Antibody Fv designs against a VOC domain-containing protein

The target was a VOC domain-containing protein from Actinomycetota, with this sequence: MFRIRHLTFDCGDPGALADFWCAALGYRRTELGDQHVAEAIPPEGVQAPALLFIKVPEPKTAKNRLHVDLAVADRDAVVQRMLDLGATKVGEYDEWGTQWVTLRDLEGNEVCVAQDPRFSEG

The starting Fv, numbered sequentially along each chain, was: VH: EVQLVESGGGLVQPDGSLRLSCAVSGYTYLKVFPLNWIRQAPGKGLEWVASVYYKGQTNYNPSVKGRITISRDDSKNTFYLQMNSLRAEDTAVYYCARNQLIDLVVVIAVWGQGTLVTVSS VL: DIQLTQSPSSLSASVGDRVTITCRASQSLSPSQIRYFNWYQQKPGKAPKLLIYAASSLQSGVPSRFSGSGSGTDFTLTISSLQPEDFATYYCQQYYLQRDTFGQGTKVEIK

Backbone model:
Amino acid sequence: MFRIRHLTFDCGDPGALADFWCAALGYRRTELGDQHVAEAIPPEGVQAPALLFIKVPEPKTAKNRLHVDLAVADRDAVVQRMLDLGATKVGEYDEWGTQWVTLRDLEGNEVCVAQDPRFSEG
Amino acid sequence: EVQLVESGGGLVQPDGSLRLSCAVSGYTYLKVFPLNWIRQAPGKGLEWVASVYYKGQTNYNPSVKGRITISRDDSKNTFYLQMNSLRAEDTAVYYCARNQLIDLVVVIAVWGQGTLVTVSS
Amino acid sequence: DIQLTQSPSSLSASVGDRVTITCRASQSLSPSQIRYFNWYQQKPGKAPKLLIYAASSLQSGVPSRFSGSGSGTDFTLTISSLQPEDFATYYCQQYYLQRDTFGQGTKVEIK
Repeated sequence: MFRIRHLTFDCGDPGALADFWCAALGYRRTELGDQHVAEAIPPEGVQAPALLFIKVPEPKTAKNRLHVDLAVADRDAVVQRMLDLGATKVGEYDEWGTQWVTLRDLEGNEVCVAQDPRFSEG
Repeated sequence: EVQLVESGGGLVQPDGSLRLSCAVSGYTYLKVFPLNWIRQAPGKGLEWVASVYYKGQTNYNPSVKGRITISRDDSKNTFYLQMNSLRAEDTAVYYCARNQLIDLVVVIAVWGQGTLVTVSS
Repeated sequence: DIQLTQSPSSLSASVGDRVTITCRASQSLSPSQIRYFNWYQQKPGKAPKLLIYAASSLQSGVPSRFSGSGSGTDFTLTISSLQPEDFATYYCQQYYLQRDTFGQGTKVEIK
């Protein structure tokens, strides 16, 4: 038995990226943090991995070969909130029977946001 | 408590330039939230002027594009509005206003007291 | 761009009256856009203050006599029992494609 404990982001500014994801998803910062590391945990009652943000000197140079796919209760609301926080929009897609929007976070990491029908229908 | 203080307003001649500043302070200041400039001409309503986002993206009201530049200096927690080629219709109280996260909505919730710009010969 | 038209432009009312201010959007707002539809109060000589966000949600510290409702193109702000401190100008506001739009304002004067 195992669980994914963290989705870990290498980044230039851990505090800013943590604040972005907390505001975007409703995650909360933990006490772990300094200029080199930040951590965020999901809201109470939500079963999801924590997020860890680690300062590294290397910039992102290519498209991520692993990226986060978000299934959310209201896709357009989450997309708009991410844009308001400084994300950029890559595009809108309708493939494999799924519609989603791809954004880049503050570090240029690709993230996909799709409507989760289970939240809409209960 | 987040506080915003505008400065730099005053009397300026037509075609003149002026730089407004907005100093941000307080416990809940998060640099990832956007900052906005909104103006109000005497006896008139509110008009959005410009917004700046954390990564430096900017949006402008078309009425001011090309004459007005918004910018930010995160090292000083300060935002700027550079206004050039000023006209009489730019006479207004200029407010800086900052978004907050309320119930997962990024909404303008904190306003400064405003600074008056008067463009008069 | 979305334009917001408020009605009436001004009104006079007595303390205790129920007041309704309307704001009409030039095109129908989606549910996501409605989450960014807000109401602000501005008292003379003061900065605006957020009253209602997401069309109907009351901001912290705002008296319960204020309420908001609406969908599509038509939105309302209601003051259930007008108080002397409610003398102000009220603005609707909508965010769309990273641009803010304000209504022209409704001035409420107390007799």

Every structure and outcome here came from computer prediction, and none was measured in a laboratory.

Round 1 combined heavy L101P, heavy L104T and light Y95T, which were predicted to loosen the binder's hold greatly. In the starting design, heavy L101 and L104 in CDR-H3 lay against target A23 and R81, respectively, and the L104 backbone hydrogen-bonded to R81. Light Y95 in CDR-L3 hydrogen-bonded to target D84. The variant could not be placed reliably on the target, and no one substitution could be blamed.

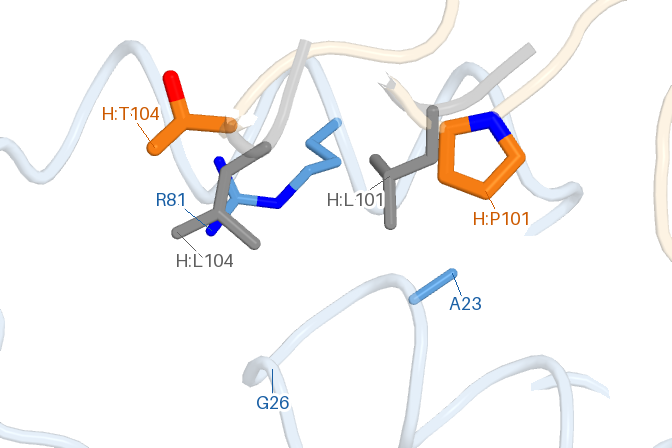
Heavy L104T and L101P with target A23, G26 and R81, showing old side chains in gray, new ones in orange and target residues in blue. In every panel, a dashed line is a polar contact in that particular model; some don't hold up in repeat predictions, and the text doesn't count them.

In round 2, heavy L104G with light Q33N left predicted engagement far below that of the starting design. Light Q33 in CDR-L1 had made no lasting contact, whereas glycine at heavy 104 removed the side chain resting on target R81 and probably made the loop more flexible. That made L104G the likelier cause, though it was not isolated and the binding geometry was uncertain.

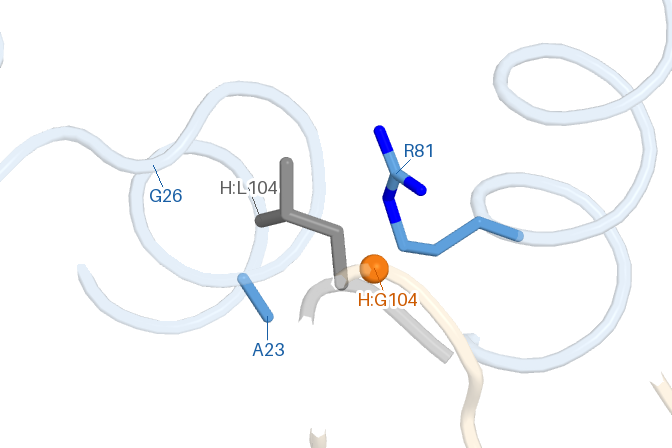
Heavy L104G with target A23, G26 and R81.

Round 3 paired heavy L101F with light Y95S, and the computed effect on binding was negative. No dependable complex emerged. Phenylalanine may have been too bulky where leucine had met target A23, or serine too short to reach target D84 as tyrosine had.

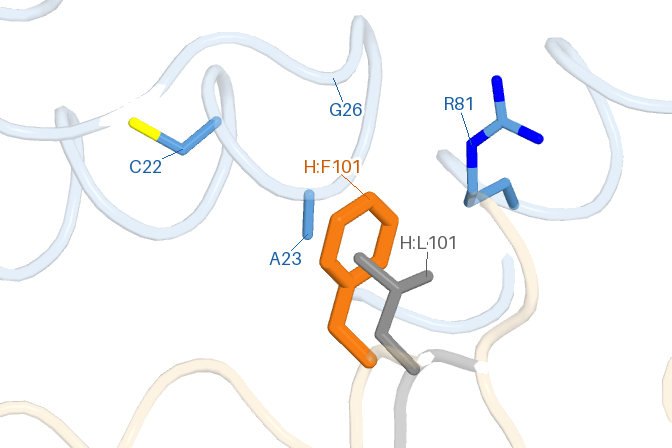
Heavy L101F with target C22, A23, G26 and R81.

With heavy Y54K alone installed in round 4, the design was predicted to be a far inferior binder. This CDR-H2 tyrosine had hydrogen-bonded to target D13 while covering target A16 and L106. Lysine offered a charge complementary to D13, yet the model found no convincing placement, suggesting that charge could not replace the ring's broad nonpolar face.

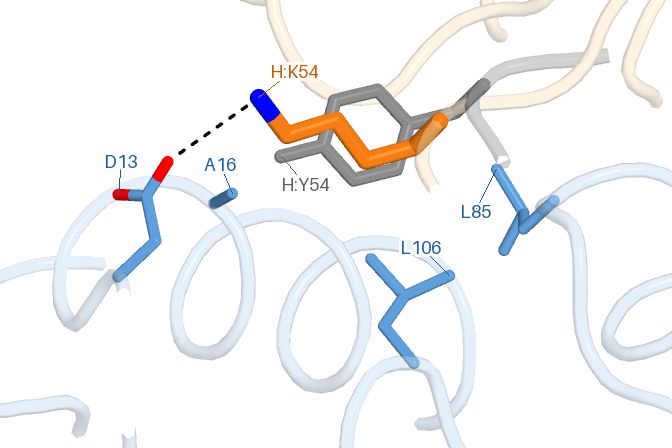
Heavy Y54K with target D13, A16, L85 and L106.

Carrying heavy K31R and Y54P, the round 5 design was expected to bind much more weakly than the starting design. Heavy K31 in CDR-H1 had formed a salt bridge with target D13, which arginine could in principle retain. Proline removed the ring and hydroxyl at heavy 54 and constrained the backbone. The pose was unresolved, but round 4 made the lost tyrosine the main suspect.

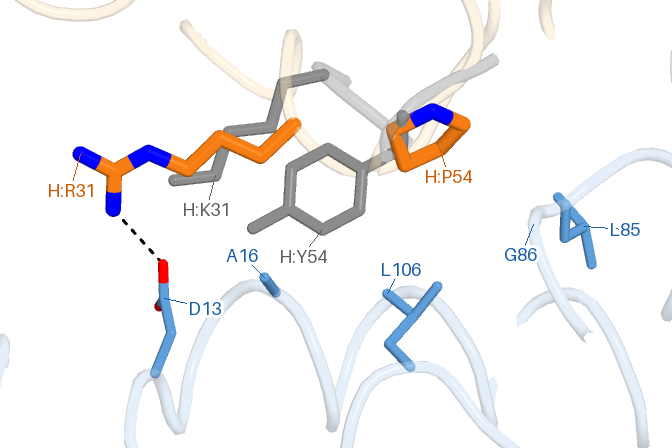
Heavy Y54P and K31R with target D13, A16, L85, G86 and L106.

In round 6, light Y36F produced weaker predicted binding. This CDR-L1 tyrosine had rested against target Q80, and phenylalanine kept that contact while also reaching target A77. The contacts did not explain the decline, although removing only the hydroxyl suggested that a polar tip was useful here.

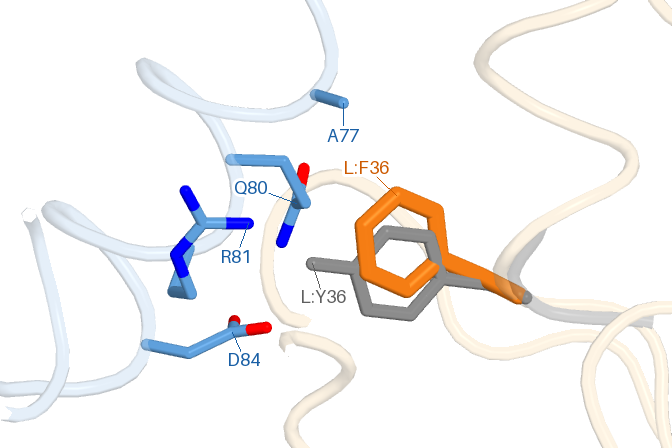
Light Y36F with target A77, Q80, R81 and D84.

Round 7 introduced heavy V32L and Q57M, and the predicted hold stayed about the same. In CDR-H1, valine had touched target A16 and D19, while leucine met D19, F20 and L106. In CDR-H2, methionine gave up glutamine's faint contact with target G86 to T88. Light R35 traded an unfavorable approach to target R81 for a salt bridge with D74, but heavy Y54 lost its hydrogen bond to target D13. Gains and losses may have cancelled, and neither substitution was kept.

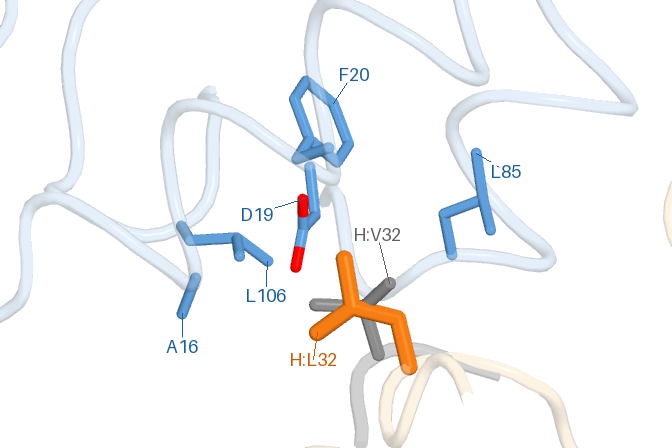
Heavy V32L with target A16, D19, F20, L85 and L106.

In round 8, heavy K31P, heavy V106N and light Y95N gave predicted engagement comparable to that of the starting design. Proline forfeited the salt bridge to target D13. Heavy N106 in CDR-H3 touched only target D84, where valine had also met R81 and L85, and light N95 hydrogen-bonded to the backbone of target Q80 instead of to D84. New contacts, including light Q33 with target D74 and light Q98 with target L83, may have compensated. The starting design remained the best design so far.

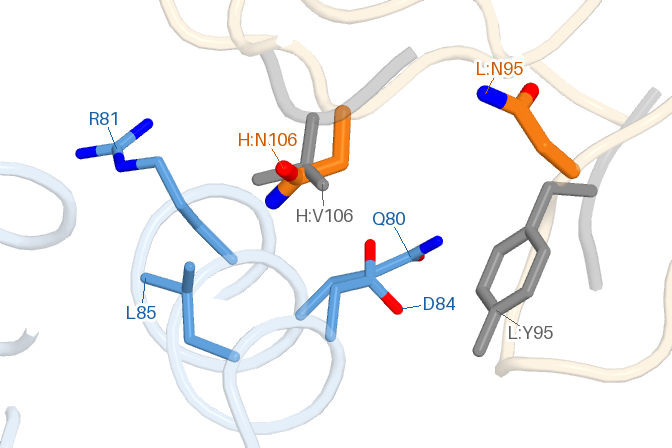
Heavy V106N and light Y95N with target Q80, R81, D84 and L85.

Round 9 tested light Y36W alone, and its modelled effect on binding was negative. Tyrosine had sat against target Q80, but the tryptophan variant had no trustworthy pose. Together with round 6, this suggested that an aromatic ring was not sufficient here, and that the larger indole may have fitted poorly.

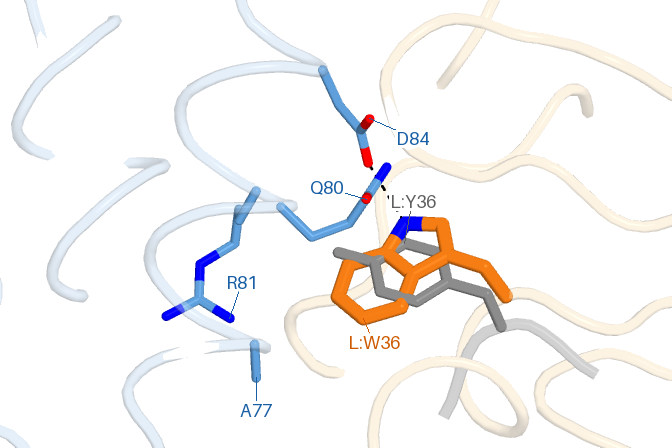
Light Y36W with target A77, Q80, R81 and D84.

With heavy V32I, heavy L104F and light Y95K installed in round 10, the design was predicted to be a superior binder. Heavy I32 kept target A16 and D19 and added F20 and L106, apparently filling a largely nonpolar patch more completely. Heavy F104 preserved the contact and backbone hydrogen bond with target R81 and extended to G26. Light K95 replaced the hydrogen bond to target D84 with a salt bridge. All three were carried forward, their separate contributions unknown.

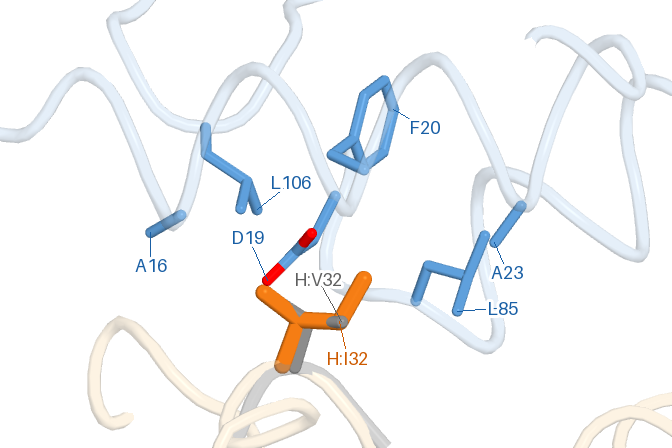
Heavy V32I with target A16, D19, F20, A23, L85 and L106.

Carrying heavy L30S and K55N, the round 11 design was expected to bind more strongly than the best design so far. In CDR-H1, leucine had only grazed target D19, whereas the small, polar serine settled against it. In CDR-H2, asparagine retained lysine's contact with target L106 and added a hydrogen bond to the backbone of G86, which its short amide side chain seemed well placed to reach. Both were kept.

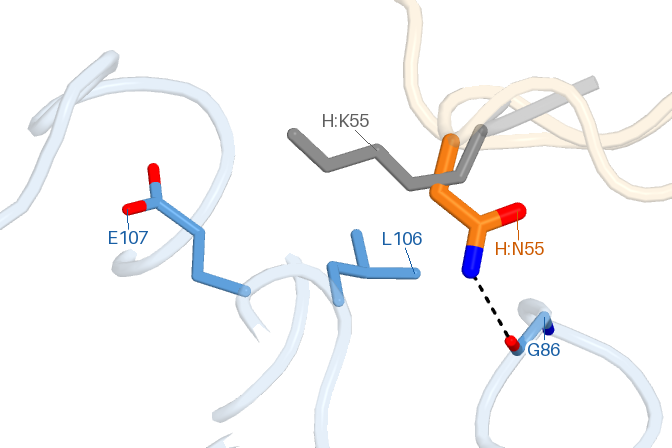
Heavy K55N with target G86, L106 and E107.

In round 12, light Y36R produced tighter predicted binding. By then the tyrosine lay against target Q80 and D84 and hydrogen-bonded to D84. Arginine hydrogen-bonded to Q80 and formed a salt bridge with D84, while light K95 lost its own bridge to that residue. The gain despite this exchange suggested that a long, charged hydrogen-bond donor suited this polar helix face better than the aromatics tried. Y36R was retained.

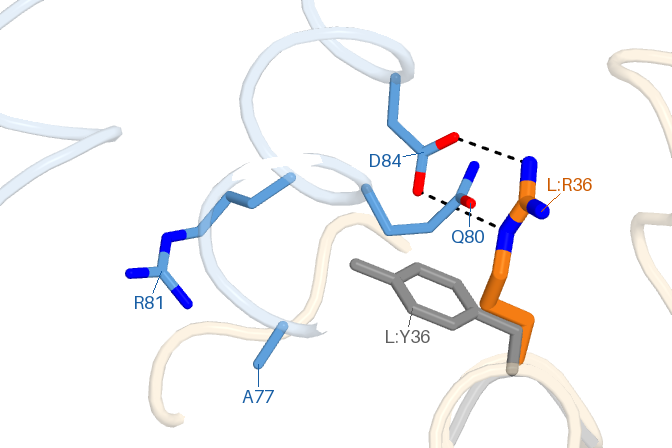
Light Y36R with target A77, Q80, R81 and D84.

Round 13 brought heavy F33Y and light S32E, which were predicted to tighten the hold. The CDR-H1 ring stayed against target L85, which heavy I32 now also reached. In CDR-L1, serine had only brushed target D76, while glutamate lay along D76, A77 and Q80. The added contact may have outweighed both its approach to the like-charged target D74 and the loss of light R36's hydrogen bond to target Q80. The pair joined the best design so far.

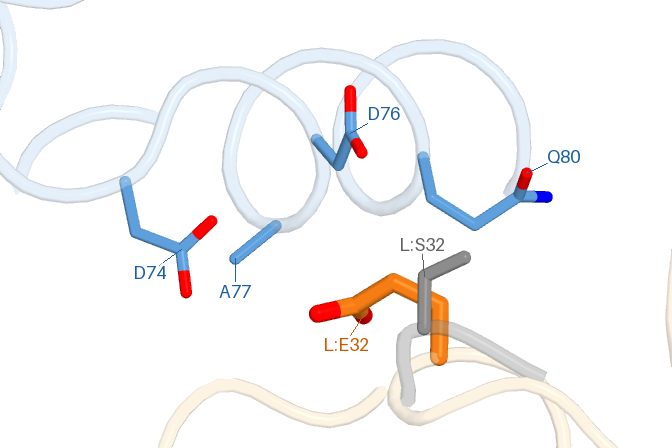
Light S32E with target D74, D76, A77 and Q80.

In round 14, heavy S30L, heavy Y54R and light Y96L sharply reduced predicted engagement relative to the best design so far. Leucine gave up a hydrogen bond that heavy S30 now made to target D19. Heavy R54 formed a salt bridge with target D13 and still met L106, but it lost A16, and heavy K31 lost its bridge to D13. Light 96 in CDR-L3 had no consistent contact either way. Although not isolated, the arginine result agreed with round 4 in suggesting that charge was a poor substitute for this tyrosine.

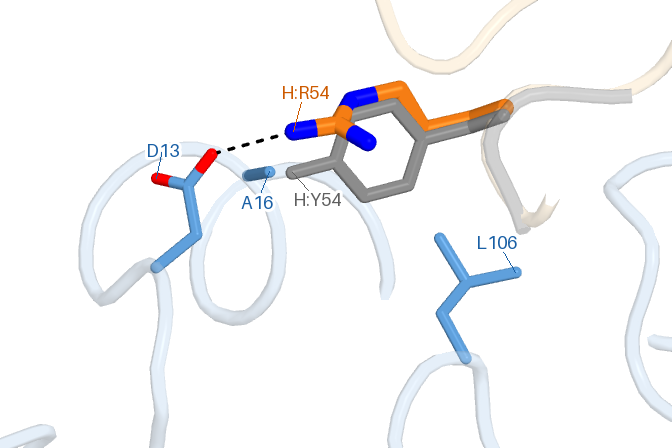
Heavy Y54R with target D13, A16 and L106.

Round 15 combined heavy N55R with light Q98I, and the predicted effect on binding was negative. Arginine still touched target L106 but lacked asparagine's hydrogen bond to the G86 backbone, as lysine had before round 11. Isoleucine in CDR-L3 lost a marginal contact with target L83, and heavy Y53 came away from target D84. The missing backbone bond was a plausible cause, though unproven.

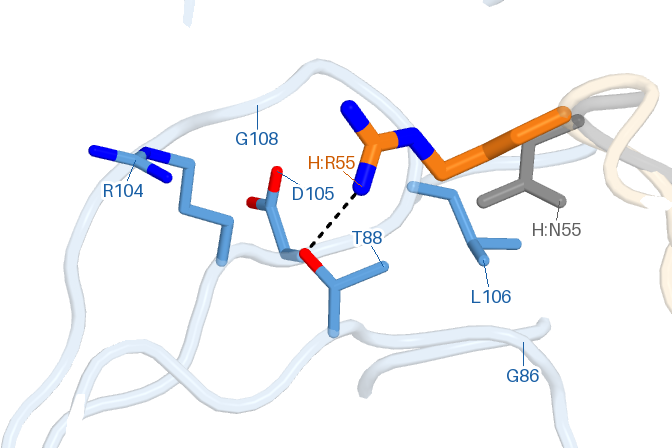
Heavy N55R with target G86, T88, R104, D105, L106 and G108.

With heavy L101E and light R35K installed in round 16, the design was predicted to be an inferior binder. Glutamate scarcely reached target A23, whose methyl group probably suited leucine better. Lysine in CDR-L1 lost the salt bridge that light R35 by then made with target D74, and only skimmed A77. Heavy F104 also lost its backbone hydrogen bond to target R81. Either substitution could have been responsible.

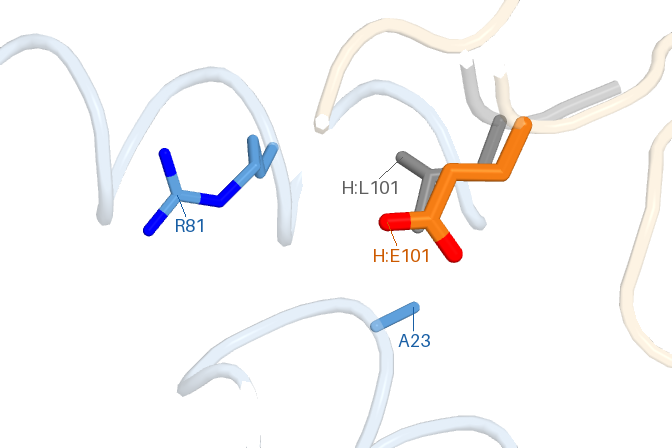
Heavy L101E with target A23 and R81.

The best design overall came from round 13 and carried heavy L30S, V32I, F33Y, K55N and L104F with light S32E, Y36R and Y95K. It had a confidently modelled interface and was predicted to bind far better than the starting design. Its sequence was: VH: EVQLVESGGGLVQPDGSLRLSCAVSGYTYSKIYPLNWIRQAPGKGLEWVASVYYNGQTNYNPSVKGRITISRDDSKNTFYLQMNSLRAEDTAVYYCARNQLIDFVVVIAVWGQGTLVTVSS VL: DIQLTQSPSSLSASVGDRVTITCRASQSLSPEQIRRFNWYQQKPGKAPKLLIYAASSLQSGVPSRFSGSGSGTDFTLTISSLQPEDFATYYCQQKYLQRDTFGQGTKVEIK

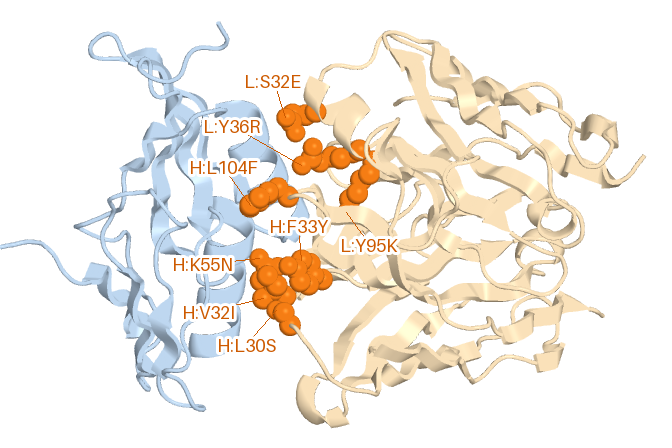
The whole final complex, with the target in pale blue, the binder in pale orange and side chains differing from the start as orange spheres.

The predictions favored nonpolar coverage of target A16, F20, A23, L85 and L106, with polar and charged partners around it. The clearest evidence came from single substitutions, which supported tyrosine at heavy 54, spanning target D13, A16 and L106, and arginine at light 36, facing target Q80 and D84. Evidence from combined substitutions pointed to isoleucine at heavy 32, tyrosine at heavy 33, leucine at heavy 101 and a large hydrophobic residue at heavy 104 against target R81. It also favored short polar residues at heavy 30 and 55, for target D19 and the G86 backbone, and a longer side chain at light 32. Heavy K31 and light R35 supplied salt bridges to target D13 and D74. The changes to avoid, by these predictions, were replacing heavy Y54 even with a complementary charge, putting phenylalanine or tryptophan at light 36 and, less certainly, shrinking heavy 104 or exchanging heavy L101 for proline, an aromatic or an acid.